The target is an ACB domain-containing protein, named for the acyl-CoA-binding fold, and the sequence used here may be just one domain of it.

Target sequence: MTDQETEFKRAQEYIQKAPSNGDTSNEDKLKYYAYYKQATEGPATGKRPGVFDLVARYKYDAWAKLGKLSKEEAMAGYVKTLEQSAPEWRKYFEQTTSKL

Starting binder, an antibody Fv: VH: QVQLVQSGAEVKKPGASVKVSCKASGYNSTDSLPNWMRQAPGQGLEWMGWILAYDGVTKYADKFQGRVTFTLDTSISTAYMELSRLRSDDTAVYYCARLFGFSPYVFYWGQGTLVTVSS VL: DVVMTQSPLSLPVTLGQPASISCRSSQSLLNENGESLFHWYLQKPGQSPQLLIYKVSNRASGVPDRFSGSGSGTDFTLKISRVEAEDVGVYYCMQAGEDEITFGQGTKLEIK

A model of the two together, with the target as the first chain:
Amino acid sequence: MTDQETEFKRAQEYIQKAPSNGDTSNEDKLKYYAYYKQATEGPATGKRPGVFDLVARYKYDAWAKLGKLSKEEAMAGYVKTLEQSAPEWRKYFEQTTSKL
Amino acid sequence: QVQLVQSGAEVKKPGASVKVSCKASGYNSTDSLPNWMRQAPGQGLEWMGWILAYDGVTKYADKFQGRVTFTLDTSISTAYMELSRLRSDDTAVYYCARLFGFSPYVFYWGQGTLVTVSS
Amino acid sequence: DVVMTQSPLSLPVTLGQPASISCRSSQSLLNENGESLFHWYLQKPGQSPQLLIYKVSNRASGVPDRFSGSGSGTDFTLKISRVEAEDVGVYYCMQAGEDEITFGQGTKLEIK
């Protein structure tokens, strides 16, 4: 597992579990979704949801807007989005030997 | 609760235009899909089209293509429908019905706007 | 273009008796997720349409449980187990599939 993949997985864990980050904007939620899909599945595929499936359509469009962004670039985008909202997020993972 | 309020009733002569407004109160509507319907006296509901608030893309029903224009002012949560070259069979109640991201399958309806076209 | 056909168009019902309205689409309304964006509305006299049932079978908030919806693909049914005076009005089926909306012609329910 590359250092970048480790950072990506840690960022996902932080977003899921950290107690102090409850106010993620809808704009950032779409960014996290889009970068996650690009990083794990590559460029958008499948049929664009119909306009009356509004939330699914917003999600699909956010993913499709990434175009041919590489999986590695998408992982970096995911982490960068987190860094912009929580610059010290990595400190969540630095609690090691003191908790033995 | 989201409440949709439409502009008041209008009386127009043939050949004129009408512009109906639909304001969503208590919600900023950048994630909405305003639709427009109409209902002529004693008739069924007829879909006219939609505007997507996210990017301003429109879809017009074929019957109205070339005569109807939808616009949106997201800063005041207000959608607009303008129908031009009015004729007597455009006499109807015009409804806005808006779909929002927080309730993606449930349309919120305005109270309707009566537009009467008479010579 | 999807065509929605309601039957019957006029429905006189004795108070307290059941009622049934059918709606048929000209093509399948199933999307890739196995769902249909198919809804029932009631327009009471002098009012805006109000949602009764969304996505075939889900009752909207505040709708009595005597209203139920069923169906799949092209054939859909609204049932009222016991008609009350407040149920008078015109019932519309509606599809909101791809990127267009289509209404049925309406069914006028009356107490006879």

The site combines helical residues N26, E27, L30, L54, V55, A56 and Y58 with loop residues K47, G50, V51, F52 and D53. Target residues carry no prefix, while H: and L: mark the antibody's heavy and light chains, each numbered sequentially. Nothing here is assayed; all structures and effects on binding are a model's predictions.

In the starting design, F52 is surrounded by H:L33, H:W50, H:L99, H:F107, L:L37, L:A96 and L:I101. Its neighbour V51 touches H:L33, H:W50 and H:L52 and shares a backbone hydrogen bond with L:E98. K47 forms a salt bridge with L:E98 and rests against L:E32, D53 hydrogen-bonds to H:Y105, and Y58 meets H:D31 and H:Y54. This design is the first baseline, the best so far, from which each mutant is built and against which it is judged.

The first mutant, H:P104→F with L:I101→F, is predicted to impair binding severely. In the baseline, H:P104 has no lasting contact and L:I101 lies against F52. A phenylalanine at L:101 may crowd that ring, but the mutant cannot be placed reliably on the target, so there are no new contacts to check the idea against. Both mutations are dropped.

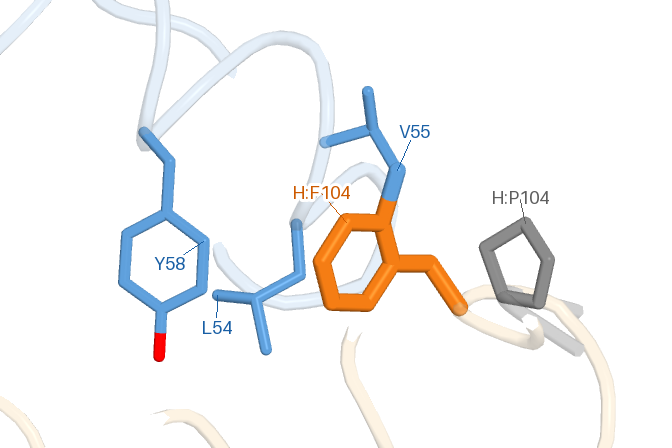
H:P104→F, with the old side chain in gray, the new one in orange, and target residues L54, V55 and Y58 in blue. Each close-up shows one of several predicted models, with close polar atoms joined by dashes; only those that persist from model to model count as bonds in the text.

With L:E98→P and L:E100→T, both in CDR-L3, predicted binding is essentially unchanged. Proline gives up the salt bridge to K47 but keeps the backbone hydrogen bond to V51, and threonine only grazes F52, as the glutamate does. The K47 charge pair appears to be worth little. The baseline stays.

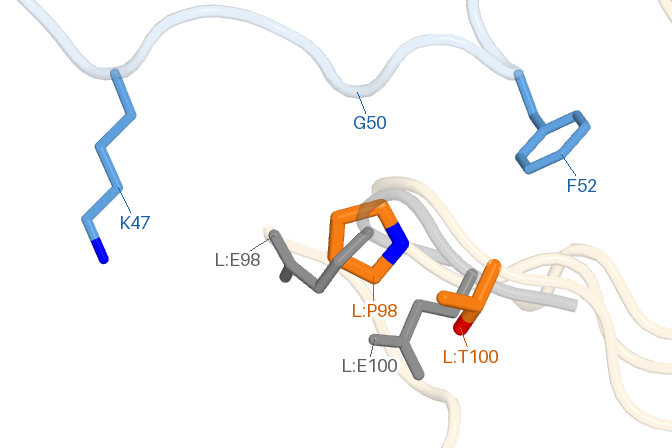
L:E98→P and L:E100→T, shown with K47, G50 and F52.

H:D31→F and H:Y54→R together are predicted to improve binding greatly. In CDR-H1, the aspartate touches only Y58, whereas phenylalanine spreads across N26, L30 and Y58, a largely nonpolar patch that should suit a ring better than a carboxylate. In CDR-H2, arginine keeps the tyrosine's contact with Y58 and adds a salt bridge to E27. H:L52 also gains contact with Y58. The two contributions cannot be separated here, and the pair enters the baseline.

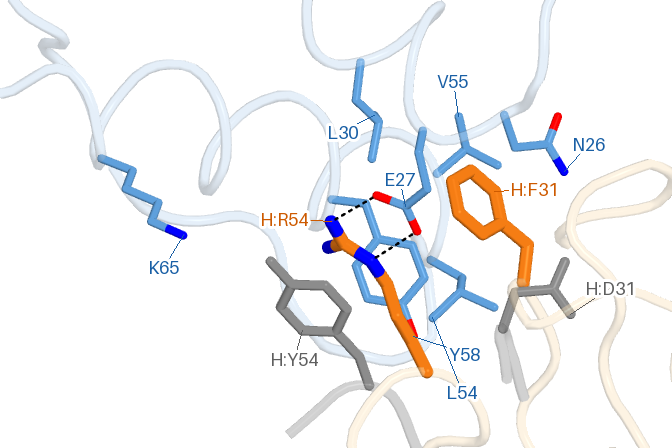
H:D31→F and H:Y54→R among target residues including N26, E27, L30 and Y58.

Combining the reversion H:F31→D with H:P104→G is predicted to impair binding. Aspartate keeps Y58 but loses N26 and L30, and glycine loses the proline's faint touch on F52. The salt bridge from H:R54 to E27, the H:L52 contact with Y58 and the backbone bond from L:E98 to V51 also disappear. New contacts from H:N35 to F52 and L:D99 to V51 apparently do not compensate, and the mutant is set aside.

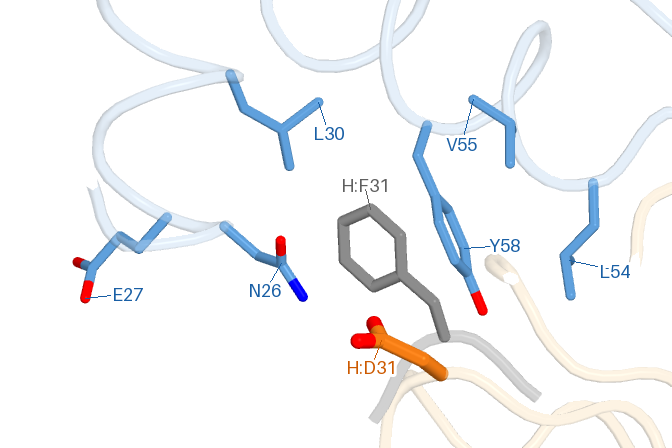
H:F31→D, shown with N26, E27, L30 and Y58.

L:E32→S with L:N33→D leaves predicted binding about level. Serine drops the contact with K47, while the aspartate, replacing an asparagine with no stable partner, brings a negative charge close to D53. Like charges repel, but solvent may screen them here. Neither mutation is kept.

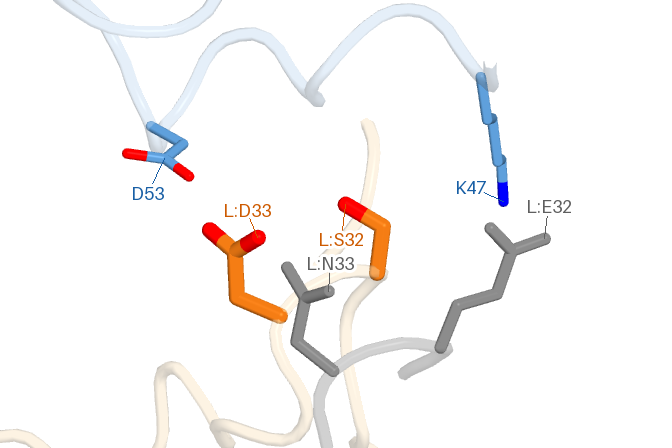
L:E32→S and L:N33→D, drawn with K47 and D53.

For H:G101→F with L:E98→L, the prediction is no real change in binding. The glycine only skims L54 and V55, whereas phenylalanine lies against N26, L30, V55 and Y58. Leucine at L:98 loses the backbone bond to V51, although L:D99 picks up a hydrogen bond to that backbone. H:N35 also meets F52, and H:R54 gains a backbone hydrogen bond with Y58. Gains and losses may cancel, or the added contacts may be worth little. The baseline is retained.

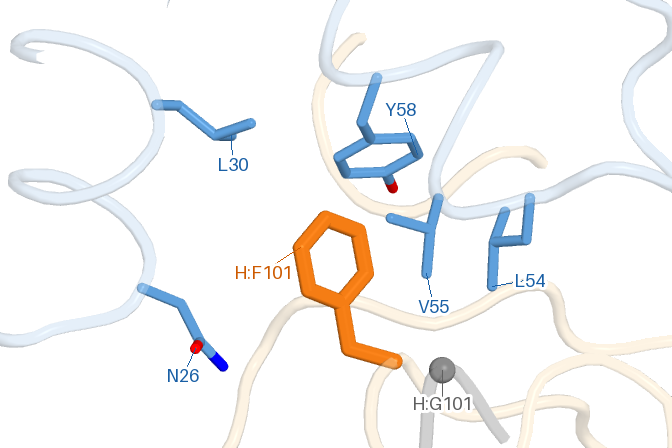
H:G101→F, with N26, L30, L54, V55 and Y58.

H:F31→D, this time with L:E100→T, is predicted to impair binding. Position L:100 brushes F52 either way. Aspartate again retreats to Y58 alone, H:R54 again loses E27, and H:L52 loses both V51 and Y58. Since L:E100→T also appears in a neutral mutant, the reversion is the likelier cause, and H:F31 may help hold the neighbouring CDR-H2 against the target. Neither change is carried forward.

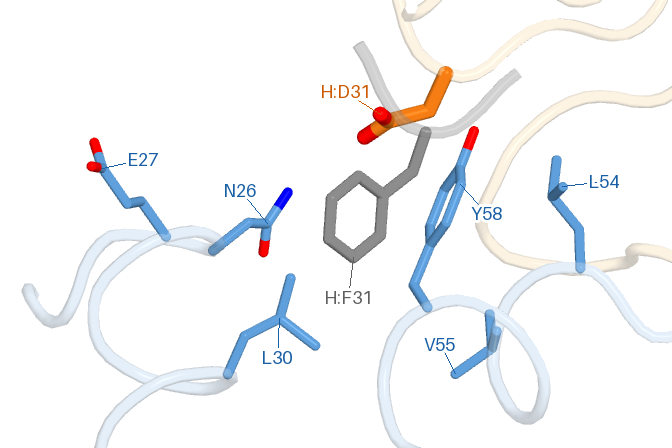
H:F31→D beside N26, L30, V55 and Y58.

Two adjacent leucines, H:T30→L and H:F31→L, are predicted to impair binding. The threonine's slight contacts with E27 and Y58 shrink to Y58 alone. H:L31 still reaches N26 and Y58 but misses the target's L30, suggesting that a hydrophobic side chain here also needs the right size and shape. The baseline stands.

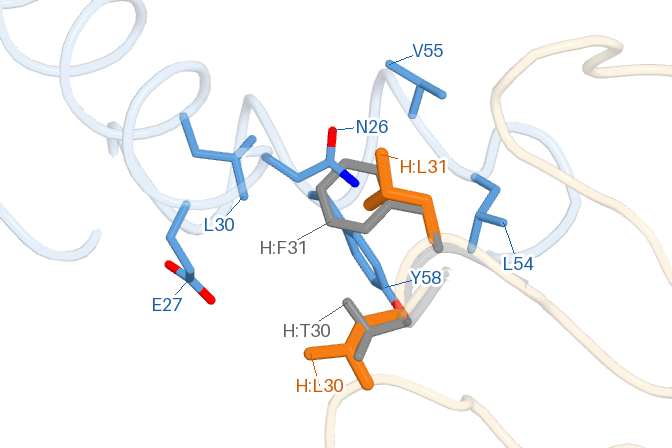
H:T30→L and H:F31→L, with target residues N26, E27, L30 and Y58.

In CDR-H2, H:L52→V with H:R54→G is predicted to impair binding. The shorter valine keeps Y58 but no longer reaches V51, and glycine removes both the E27 salt bridge and the arginine's packing against Y58. A new backbone hydrogen bond between H:A53 and Y58 seems too little to replace them, and the mutant is discarded.

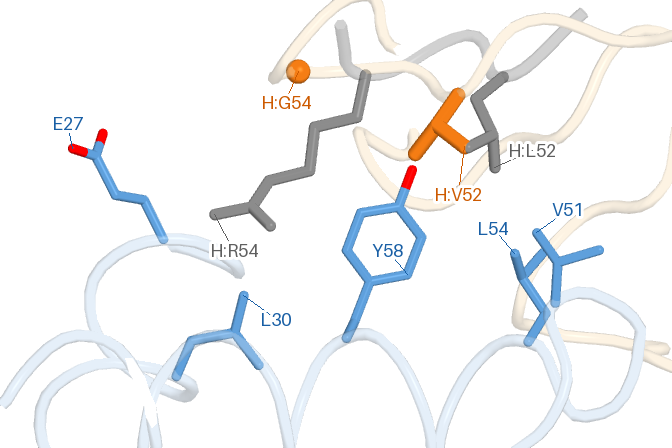
H:L52→V and H:R54→G, shown with E27, V51 and Y58.

The pair H:R54→Y and H:P104→N is predicted to impair binding sharply. Tyrosine still lies against Y58 but has no charge to offer E27. Asparagine loses the proline's marginal contact with F52, and H:L52 comes away from V51 and Y58. The missing salt bridge and looser CDR-H2 packing are plausible causes. The baseline is unchanged.

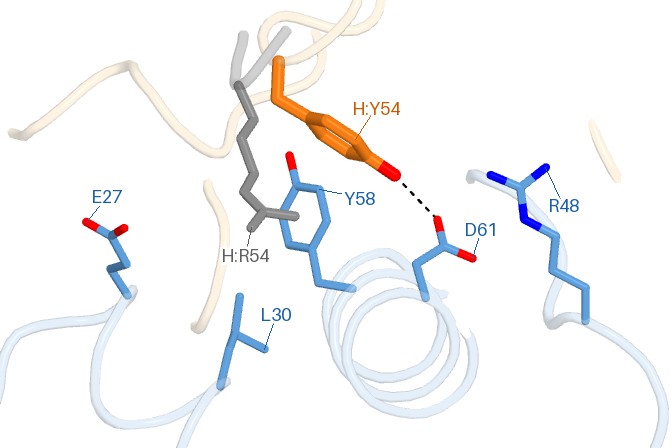
H:R54→Y, with E27, L30, R48, Y58 and D61.

H:P104→N with L:N33→K is predicted to improve binding. Lysine turns an unengaged position into a salt bridge with D53, and H:N104 lightly touches F52 and D53 where proline only brushes F52. The new charge pair is the most apparent explanation, though neither mutation is tested alone. The result also suggests that H:R54→Y is the main liability in the preceding mutant. H:N104 and L:K33 join the baseline.

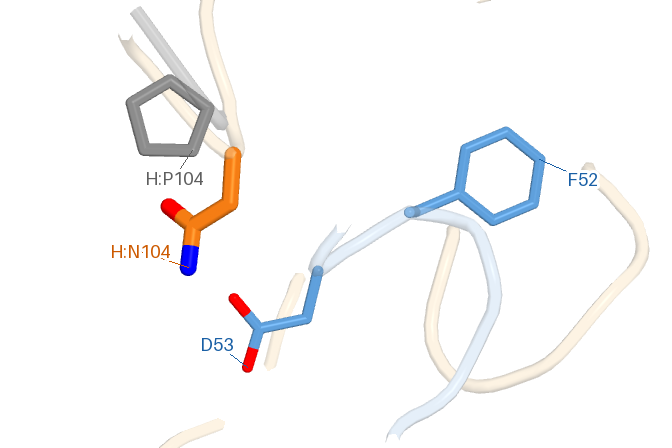
H:P104→N next to F52 and D53.

Two tryptophans, H:S32→W and L:E98→W, are predicted to impair binding greatly. H:W32 loses the serine's slight contact with L54. L:W98 keeps the V51 backbone bond but forfeits the K47 salt bridge present in this baseline. Proline and leucine are tolerated at L:98, so lost charge is an unconvincing cause. Bulk at either position may distort a loop, but the contacts do not settle it. Both are rejected.

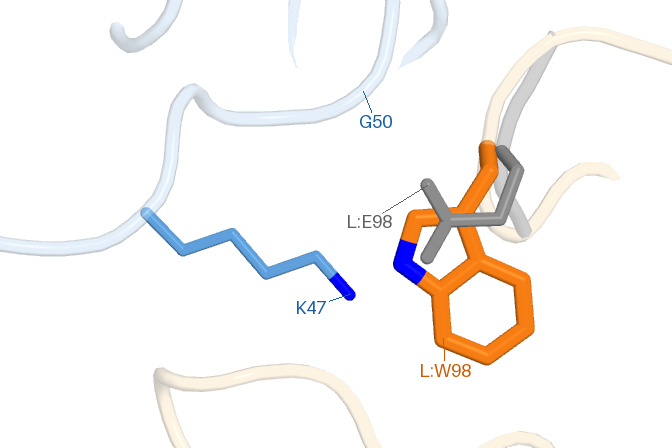
L:E98→W, drawn with K47 and G50.

H:W50→F together with H:G101→I is predicted to impair binding by a wide margin. Phenylalanine touches V51 and F52 just as tryptophan does, and isoleucine trades the glycine's faint contacts with L54 and V55 for packing against N26 and Y58. H:F31 even gains E27, and H:L33 gains L54. These contacts do not explain the loss; perhaps the smaller ring fills the space beside F52 less well, or the branched isoleucine strains CDR-H3. The baseline remains.

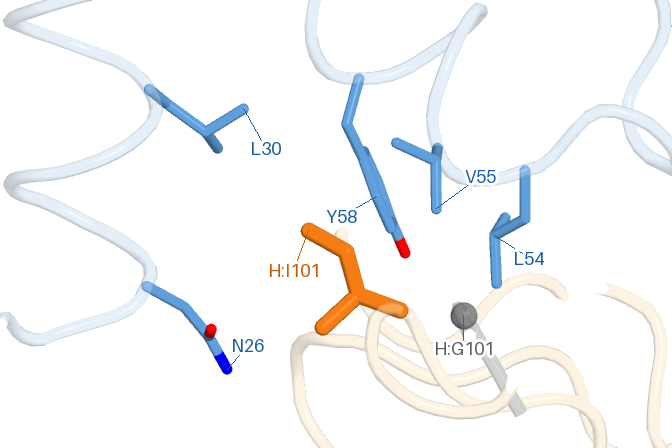
H:G101→I among N26, L30, L54, V55 and Y58.

The mutant carrying H:F31→M and L:E100→L is predicted to impair binding. Methionine holds L30 and Y58 but loses N26, while L:100 stays at the fringe of F52. Added contacts from H:L33 to L54 and H:Y105 to D53, the latter including a hydrogen bond, do not rescue it. A flexible chain probably covers the helical patch less well than a flat ring. Neither mutation is adopted.

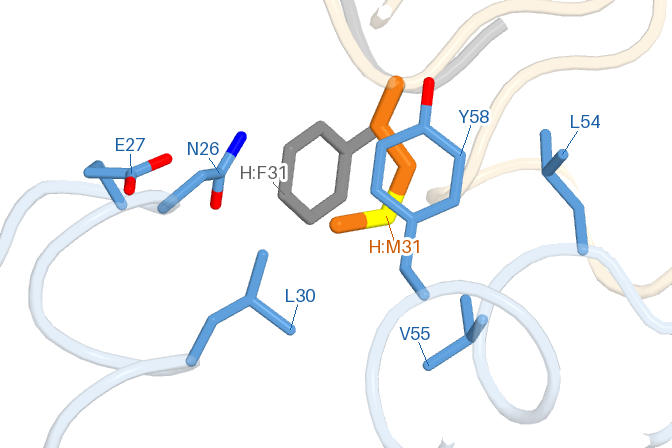
H:F31→M, shown with N26, E27, L30 and Y58.

H:R54→K plus H:F107→I is predicted to impair binding severely. Lysine preserves the positive charge and the Y58 contact yet makes no salt bridge to E27, perhaps lacking the reach of arginine's guanidinium group. Isoleucine loses the phenylalanine's contact with F52. Two parts of the interface change at once, so either could dominate. The mutant is dropped.

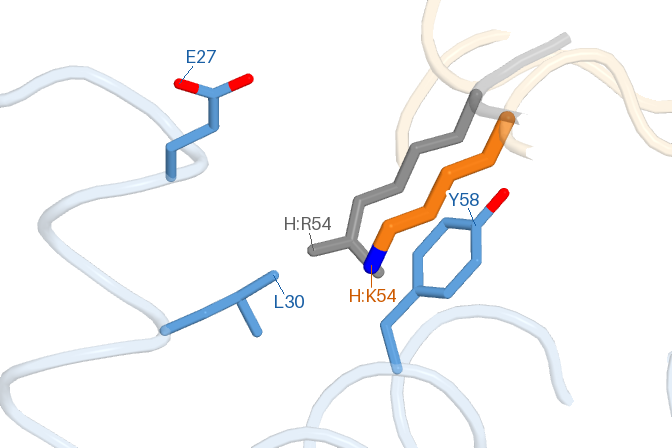
H:R54→K, with E27, L30 and Y58.

Introducing H:F31→L with L:I101→P is predicted to impair binding heavily. This time the leucine holds none of the phenylalanine's contacts. Proline still touches F52, and H:N35 joins it, but V51 loses both H:L52 and its backbone bond to L:E98. Since H:L31 stays on the target when paired with H:T30→L, the proline may be reshaping CDR-L3 and shifting the whole fit. The baseline holds.

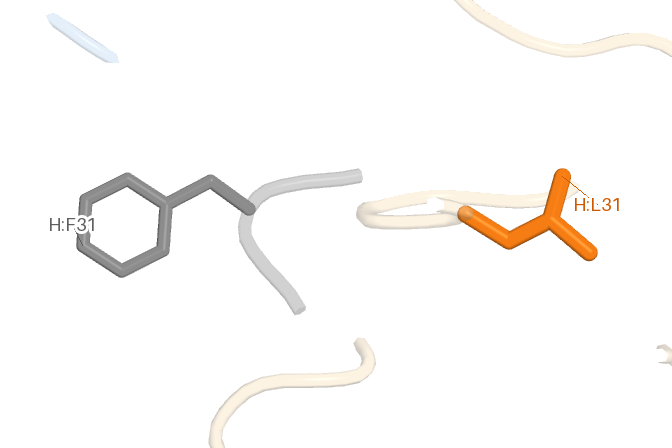
H:F31→L, with the old binder overlaid on the new pose and no target residue near enough to draw.

In the light chain, L:L37→Y and L:D99→V are predicted to impair binding strongly. Tyrosine gives up the leucine's contact with F52 and instead packs against and hydrogen-bonds to D53. Position L:99 only skims V51 and F52 before and after. A polar contact seems a poor exchange for part of the enclosure around F52, though valine could also disturb its own loop. Neither is kept.

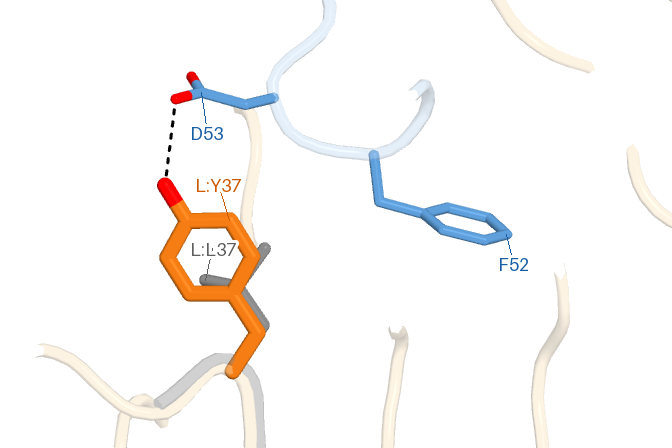
L:L37→Y beside F52 and D53.

H:R54→Y with L:I101→A is predicted to impair binding greatly. Tyrosine once more retains Y58 and loses the E27 salt bridge. Alanine still touches F52, but its methyl group probably leaves space that isoleucine fills. Both changes may contribute, and the baseline is left as it is.

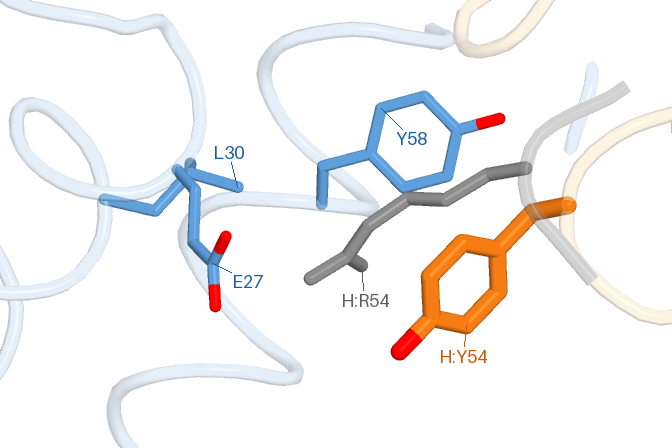
H:R54→Y, drawn with E27, L30 and Y58.

The best design overall carries H:D31→F, H:Y54→R, H:P104→N and L:N33→K. Together these are predicted to improve binding greatly over the start, with moderate confidence in the modelled interface.

Final sequence: VH: QVQLVQSGAEVKKPGASVKVSCKASGYNSTFSLPNWMRQAPGQGLEWMGWILARDGVTKYADKFQGRVTFTLDTSISTAYMELSRLRSDDTAVYYCARLFGFSNYVFYWGQGTLVTVSS VL: DVVMTQSPLSLPVTLGQPASISCRSSQSLLNEKGESLFHWYLQKPGQSPQLLIYKVSNRASGVPDRFSGSGSGTDFTLKISRVEAEDVGVYYCMQAGEDEITFGQGTKLEIK

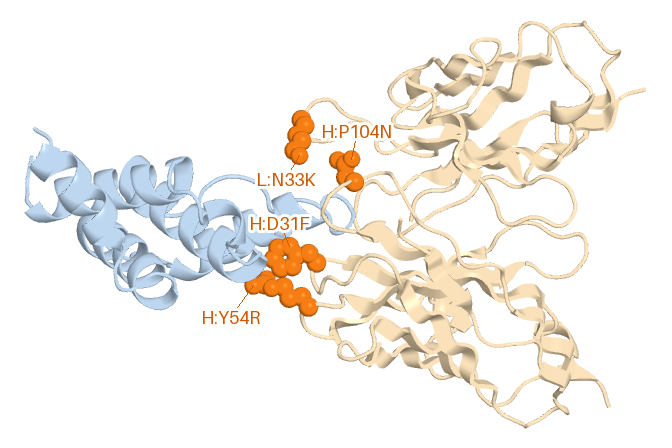
The whole final complex, with the target in pale blue, the binder in pale orange and the side chains that differ from the start as orange spheres.

The predictions favor a binder that encloses the target's V51 and F52 in closely fitting nonpolar side chains. H:L33, H:W50, H:L52, H:L99, H:F107, L:L37, L:A96 and L:I101 supply them. Every mutant that alters H:W50, H:F107, L:L37 or L:I101 is predicted to bind far more weakly, although each carries a second mutation, so their individual importance is inferred.

On the helical surface, the predictions favor an aromatic ring at H:31 spanning N26, L30 and Y58, which aspartate, leucine and methionine cover only in part at best. They also favor positive partners for the acidic residues: arginine at H:54 for E27 and lysine at L:33 for D53, the latter alongside asparagine at H:104. Contacts with K47 appear dispensable, and extra packing from H:101 brings no evident gain.

The changes to avoid, on these predictions, are resizing the side chains around F52, trading their packing for a polar contact, placing tryptophans at H:32 and L:98 together, and replacing H:F31 or H:R54, even with residues of similar hydrophobicity or charge.